The target is a bacterial YdhG-like domain-containing protein.

Target sequence: MKVNEKKPETIDAYISVFPEHTQKLLQQMRTTIKKAAPKAEEVISYGMPAFKLHSVLVYFAGYKNHIGFYPTPSGIKLFSDECADYKTSKGAVQFPLDKPLPVKLIKEITLFRVKEDKTNAAIKAAKKNTPKKKTVSSKKKL

Starting minibinder: MLEFKDFTKEEQAVFRKIMFAEGDLAYETAAAMIIDGYPDVTDGLTEEELEVFNKVARKFREADQ

Predicted starting complex, target first:
Amino acid sequence: MKVNEKKPETIDAYISVFPEHTQKLLQQMRTTIKKAAPKAEEVISYGMPAFKLHSVLVYFAGYKNHIGFYPTPSGIKLFSDECADYKTSKGAVQFPLDKPLPVKLIKEITLFRVKEDKTNAAIKAAKKNTPKKKTVSSKKKL
Amino acid sequence: MLEFKDFTKEEQAVFRKIMFAEGDLAYETAAAMIIDGYPDVTDGLTEEELEVFNKVARKFREADQ
Repeated sequence: MKVNEKKPETIDAYISVFPEHTQKLLQQMRTTIKKAAPKAEEVISYGMPAFKLHSVLVYFAGYKNHIGFYPTPSGIKLFSDECADYKTSKGAVQFPLDKPLPVKLIKEITLFRVKEDKTNAAIKAAKKNTPKKKTVSSKKKL
Repeated sequence: MLEFKDFTKEEQAVFRKIMFAEGDLAYETAAAMIIDGYPDVTDGLTEEELEVFNKVARKFREADQ
């Protein structure tokens, strides 16, 4: 337990407290996600780096022996074959620090999350645009 | 893997507090963060809730194969 501060304010501040090699991998993860989702906002959520459009697309974090990547259960499920070489759960995949990051896989999962986020936002917009109240105005207009 | 329904009502309440504290984490995402040992998911818990969380965390870590 090295961090006595509660929460970094930026991804740069978060990354800065790690060993040099881990910092390199965290920056590579960040860059890969940013290129795949250039409109996403960099945020800190639950004390870790995340990228957000309408919702958080993905989270990631550094640990003693791996980088954790949290692209939601749907991102894991859809790419389960490609994640077979890594330790995975329904909510995460672990990338060991002693191997290169699978930048193509990270990109593809992130692109999927962008599409899923857009679809969910379009569903919400369609619900908001449904004329569930047939309006006081139409009664007055006759 | 442990499922949300396998926890006591008290444990479930603490877990929900974590899942919804800053967003809308899926159960599986929150579980993975806990197994990884990320302590910042406990932000906002009382001392009593933190004791309950520690039980939840131990259950996940013991079940992790």

Every structure and binding outcome here is a prediction, with no measured affinity behind it.

## Glu28 in helix 2

We begin by changing the binder's glutamate 28 to methionine, which is predicted to destabilize the complex greatly. In the parent, our best design so far, the glutamate rests against the target's Pro73 and Lys90, but the mutant cannot be placed reliably. A negative charge probably suits the nearby lysine.

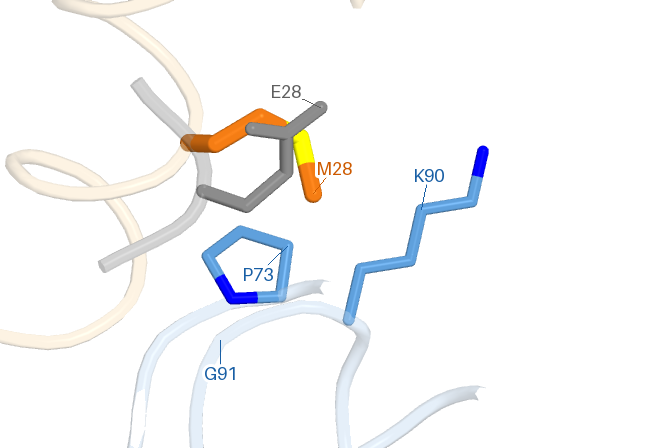
Glutamate 28 (gray) to methionine (orange), overlaid on the parent's pose, with target Pro73, Lys90 and Gly91 in blue. These views use one predicted model apiece and draw its polar contacts as dashes; the discussion ignores those that don't recur across predictions.

## Leu25 in the loop after helix 1

Leucine 25 to tyrosine is predicted to be strongly destabilizing. Leucine nestles against the target's Tyr46 and Tyr59, whereas the mutant has no dependable binding mode. A rigid, polar-tipped ring may fit poorly there.

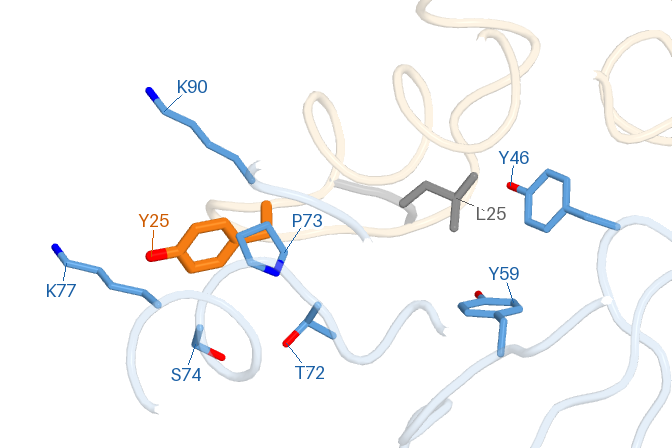
Leucine 25 to tyrosine, overlaid on the parent's pose near target Tyr46 and Tyr59.

## Ala32 in helix 2

Next comes alanine 32 to phenylalanine, predicted to destabilize the complex. Alanine's methyl group lies against the target's Tyr70, Gly91 and Ala92. With phenylalanine the binder's placement becomes uncertain, suggesting too little room for a ring.

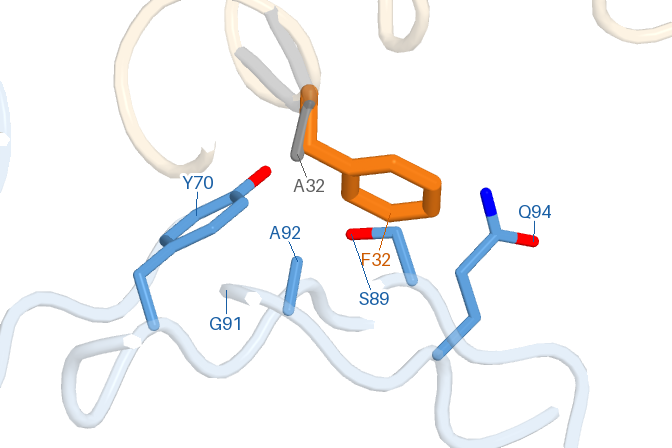
Alanine 32 to phenylalanine, beside target Tyr70, Gly91 and Ala92.

## Gly23 in the loop after helix 1

Changing glycine 23 to phenylalanine brings a large predicted destabilization. The parent's glycine makes a backbone hydrogen bond to target Tyr46, while the mutant finds no convincing pose. The added bulk may distort this loop.

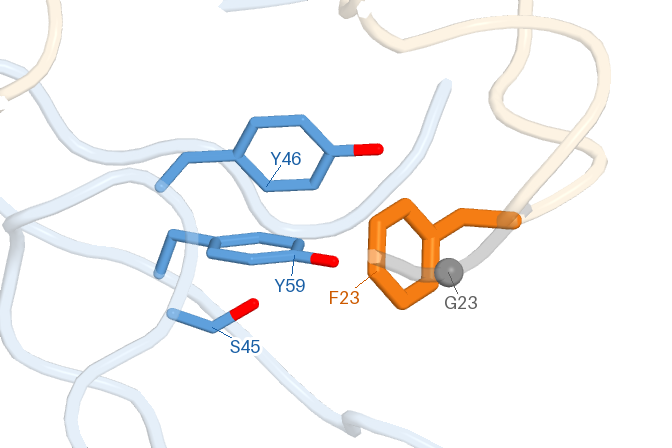
Glycine 23 to phenylalanine, superimposed on the parent near target Ser45, Tyr46 and Tyr59.

## Met19 in helix 1

Methionine 19 to glutamate is predicted to destabilize the complex severely. Methionine makes a backbone hydrogen bond to target Tyr46, which glutamate could in principle keep, yet the mutant has no reliable placement. That contact alone does not explain the loss.

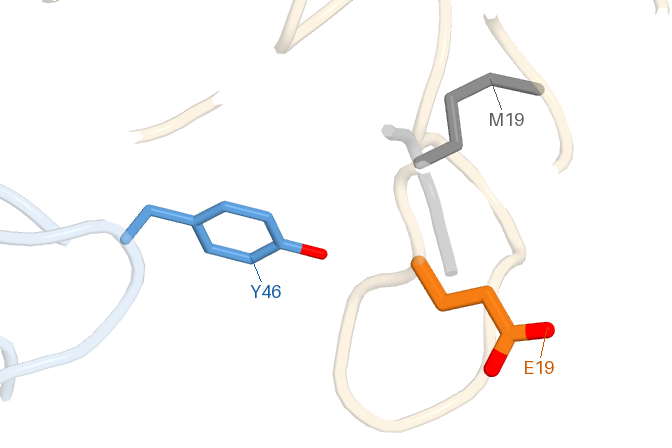
Methionine 19 to glutamate, superimposed on the parent beside target Tyr46.

## Asp36 in helix 2

What about aspartate 36 to glycine? The prediction is a far less stable complex. Aspartate leans on target Tyr63 and hydrogen-bonds to target His66, Tyr70 and Gln94. Glycine has no side chain to sustain that network, which probably explains the mutant's uncertain pose.

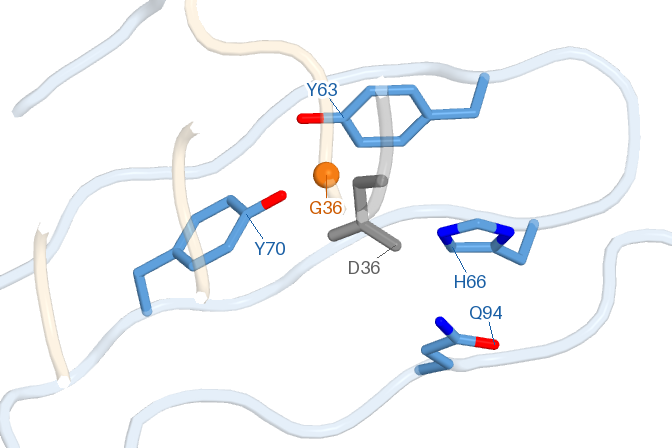
Aspartate 36 to glycine, in the parent's pose among target Tyr63, His66, Tyr70 and Gln94.

## Tyr38 in the loop after helix 2

Tyrosine 38 to asparagine is predicted to stabilize the complex. Tyrosine touches the target's Gly47, Met48, Ala61 and Tyr63 and hydrogen-bonds to the Gly47 backbone. Asparagine keeps only the Met48 and Tyr63 contacts and hydrogen-bonds to Tyr63 instead. A compact polar group may sit more comfortably here. This mutant becomes the parent.

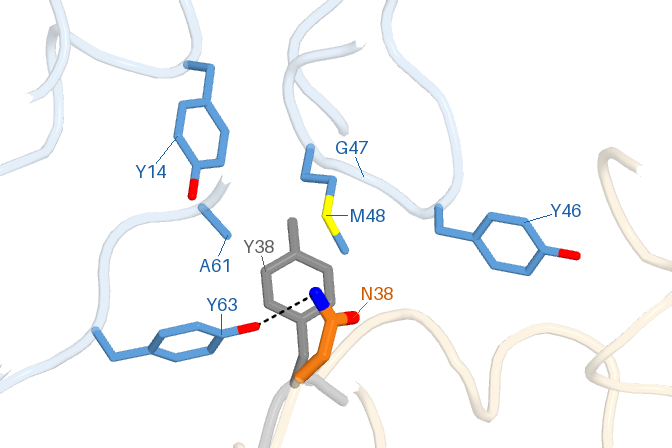
Tyrosine 38 to asparagine, with target Gly47, Met48, Ala61 and Tyr63.

## Asp40 in the loop after helix 2

Now we change aspartate 40 to glycine, and the predicted complex gains stability. Aspartate presses against target Tyr46 and Gly47 in the current parent, whereas glycine hardly reaches them. Removing a poorly accommodated charge, or freeing the backbone, could account for the gain. We carry Gly40 forward with Asn38.

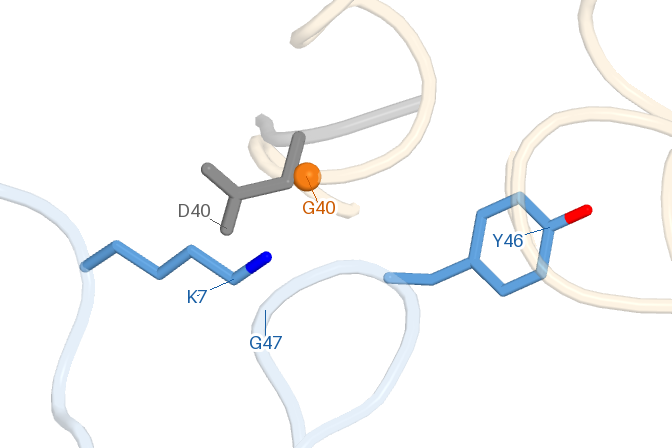
Aspartate 40 to glycine, near target Lys7, Tyr46 and Gly47.

## Arg16 in helix 1

Arginine 16 to phenylalanine leaves predicted stability about the same. Neither side chain holds a lasting contact with the target, which may be why such different chemistry is tolerated. The parent keeps arginine.

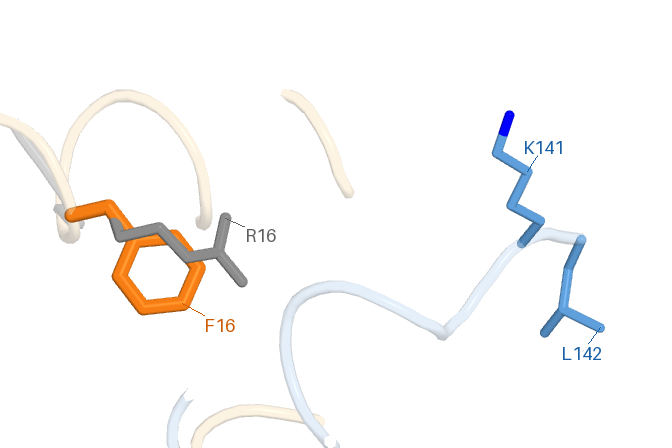
Arginine 16 to phenylalanine, with target Lys141 and Leu142.

## Returning to Leu25

Leucine 25 to methionine is predicted to destabilize the complex. Both loop residues meet target Tyr46 and Tyr59, so the contacts offer no explanation. Considering the tyrosine mutant too, we might infer that leucine's compact, branched shape matters.

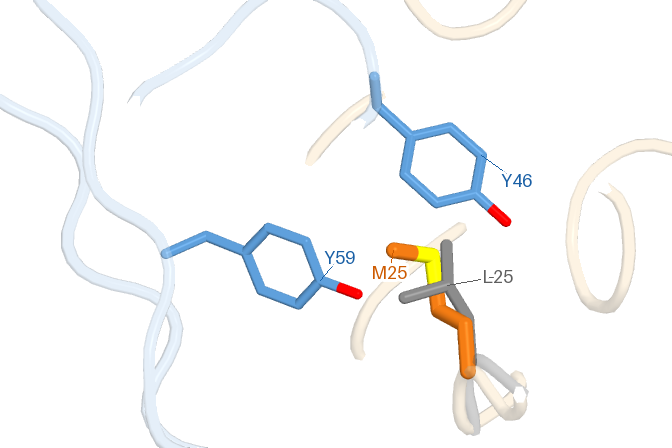
Leucine 25 to methionine, against target Tyr46 and Tyr59.

## Returning to Asp36

With aspartate 36 to phenylalanine, the complex is predicted to be greatly destabilized. The ring cannot replace aspartate's hydrogen bonds to target His66, Tyr70 and Gln94, and no trustworthy pose emerges. Together with glycine, this suggests that the site needs polar chemistry.

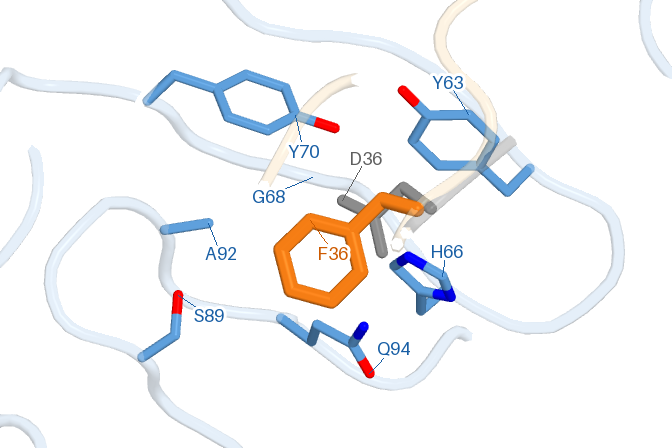
Aspartate 36 to phenylalanine, in the parent's pose among target Tyr63, His66, Tyr70 and Gln94.

## Phe20 in helix 1

Phenylalanine 20 to leucine is predicted to be roughly neutral. Either residue only grazes target Tyr46. The binder's Ala21 gains a contact with that tyrosine, without evident benefit, and the parent stands.

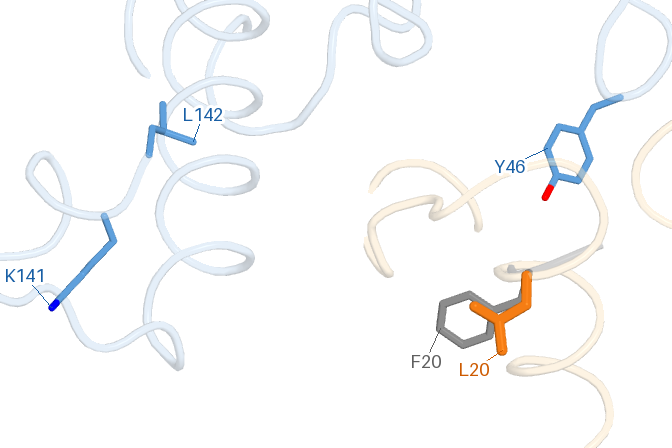
Phenylalanine 20 to leucine, with target Tyr46, Lys141 and Leu142.

## Staying with Phe20

Going larger, phenylalanine 20 to tryptophan makes little difference to predicted stability. Tryptophan, like phenylalanine, merely brushes target Tyr46, so this side chain seems peripheral. We keep phenylalanine.

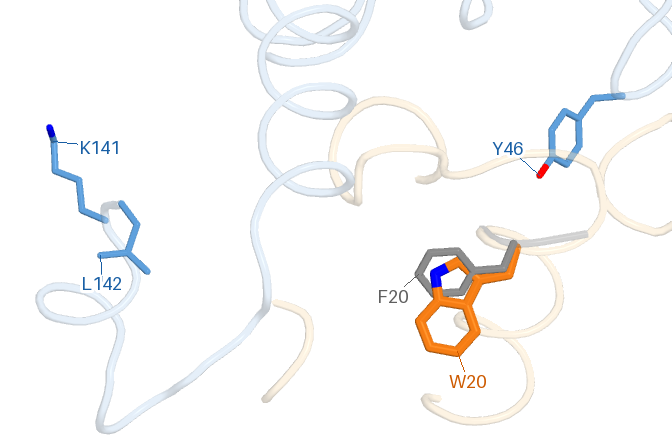
Phenylalanine 20 to tryptophan, with target Tyr46, Lys141 and Leu142.

## Returning to Gly23

Glycine 23 to alanine is predicted to leave the complex about as stable. In the current parent, glycine scarcely meets target Tyr46; alanine makes a backbone hydrogen bond to it. The loop apparently accepts a methyl group, though it did not accept a ring earlier. Glycine stays.

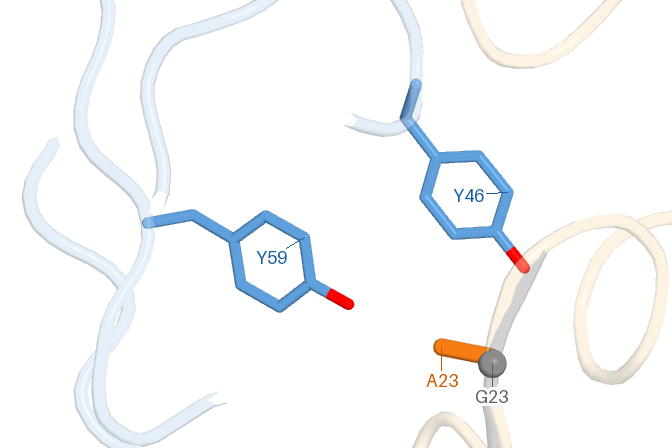
Glycine 23 to alanine, beside target Tyr46 and Tyr59.

## Phe15 in helix 1

Changing phenylalanine 15 to leucine is predicted to stabilize the complex. Neither residue consistently touches the target, so the contacts cannot tell us why. Perhaps leucine improves the binder's own packing. This substitution joins the parent.

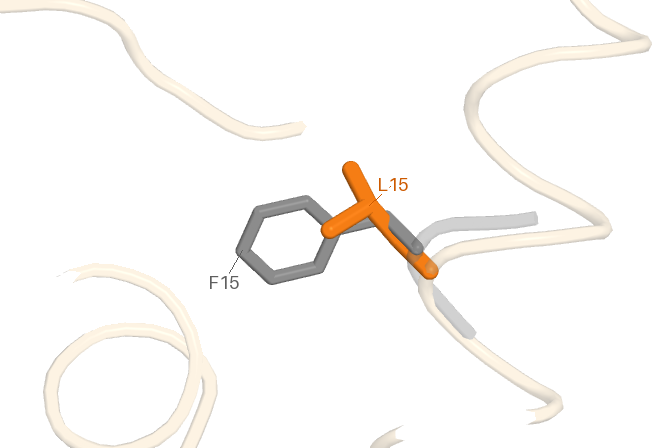
Phenylalanine 15 to leucine, with no target residue near enough to draw.

## Returning to position 38

For asparagine 38 to tryptophan, the prediction is a large destabilization. Tryptophan trades the hydrogen bond to target Tyr63 for one to the target's Tyr46 backbone. It keeps contact with target Met48 and Tyr63 and adds Tyr14, Gly47 and Ala61, while binder Ala21 meets target Tyr46. Since tyrosine also ranks below asparagine, aromatic bulk may strain this loop despite the broader contact. Asparagine stays.

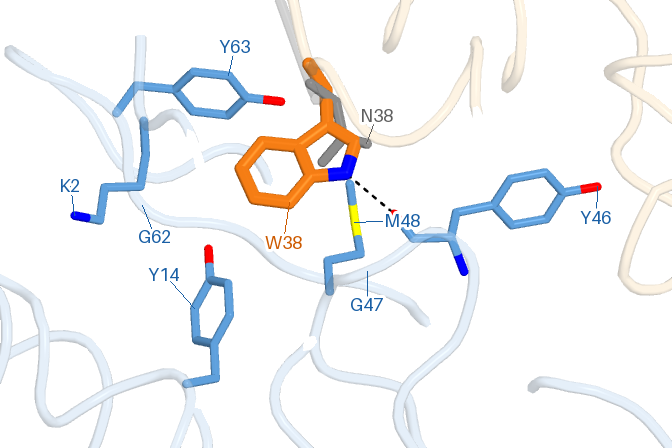
Asparagine 38 to tryptophan, among target Tyr14, Tyr46, Gly47, Met48 and Tyr63.

## The design and its lessons

The best design in the series combines phenylalanine 15 to leucine, tyrosine 38 to asparagine and aspartate 40 to glycine. Together they are predicted to stabilize the complex greatly relative to the start, and the interface is modelled with confidence.

Its sequence: MLEFKDFTKEEQAVLRKIMFAEGDLAYETAAAMIIDGNPGVTDGLTEEELEVFNKVARKFREADQ

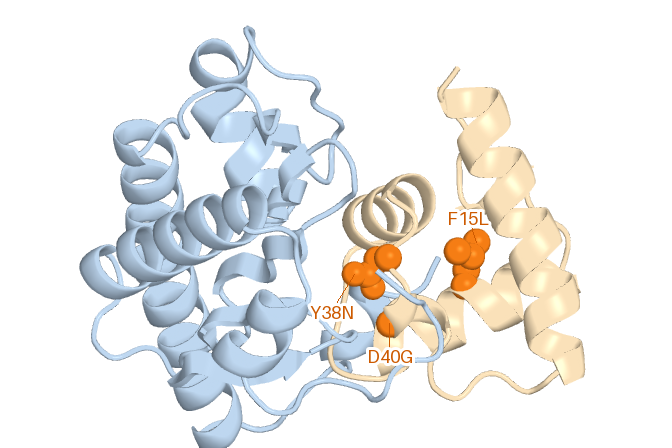
The whole complex, with the target pale blue, the binder pale orange and the substitutions at 15, 38 and 40 as orange spheres.

So what does this target want? The predictions favor a binder that holds target Tyr46 through backbone hydrogen bonds from Ile18, Met19 and Glu22, with a branched, hydrophobic Leu25 against target Tyr46 and Tyr59. Nearby, they favor a small binder residue at 23 and methionine over glutamate at 19.

Along helix 2, they favor an acidic Glu28 beside target Lys90, a small Ala32 against target Tyr70, Gly91 and Ala92, and Asp36 hydrogen-bonding to target His66, Tyr70 and Gln94. The binder's Met33 covers target Met48, Tyr59 and Tyr70, and its Asp64 forms a salt bridge with target Lys87, though neither is varied here.

Elsewhere in the binder, the predictions prefer a compact, polar asparagine at 38, glycine at 40 and leucine at 15, while 16 and 20 tolerate the substitutions tried. They argue against aromatic bulk at 23, 25, 32, 36 and 38, and against giving up the acidic side chains at 28 and 36.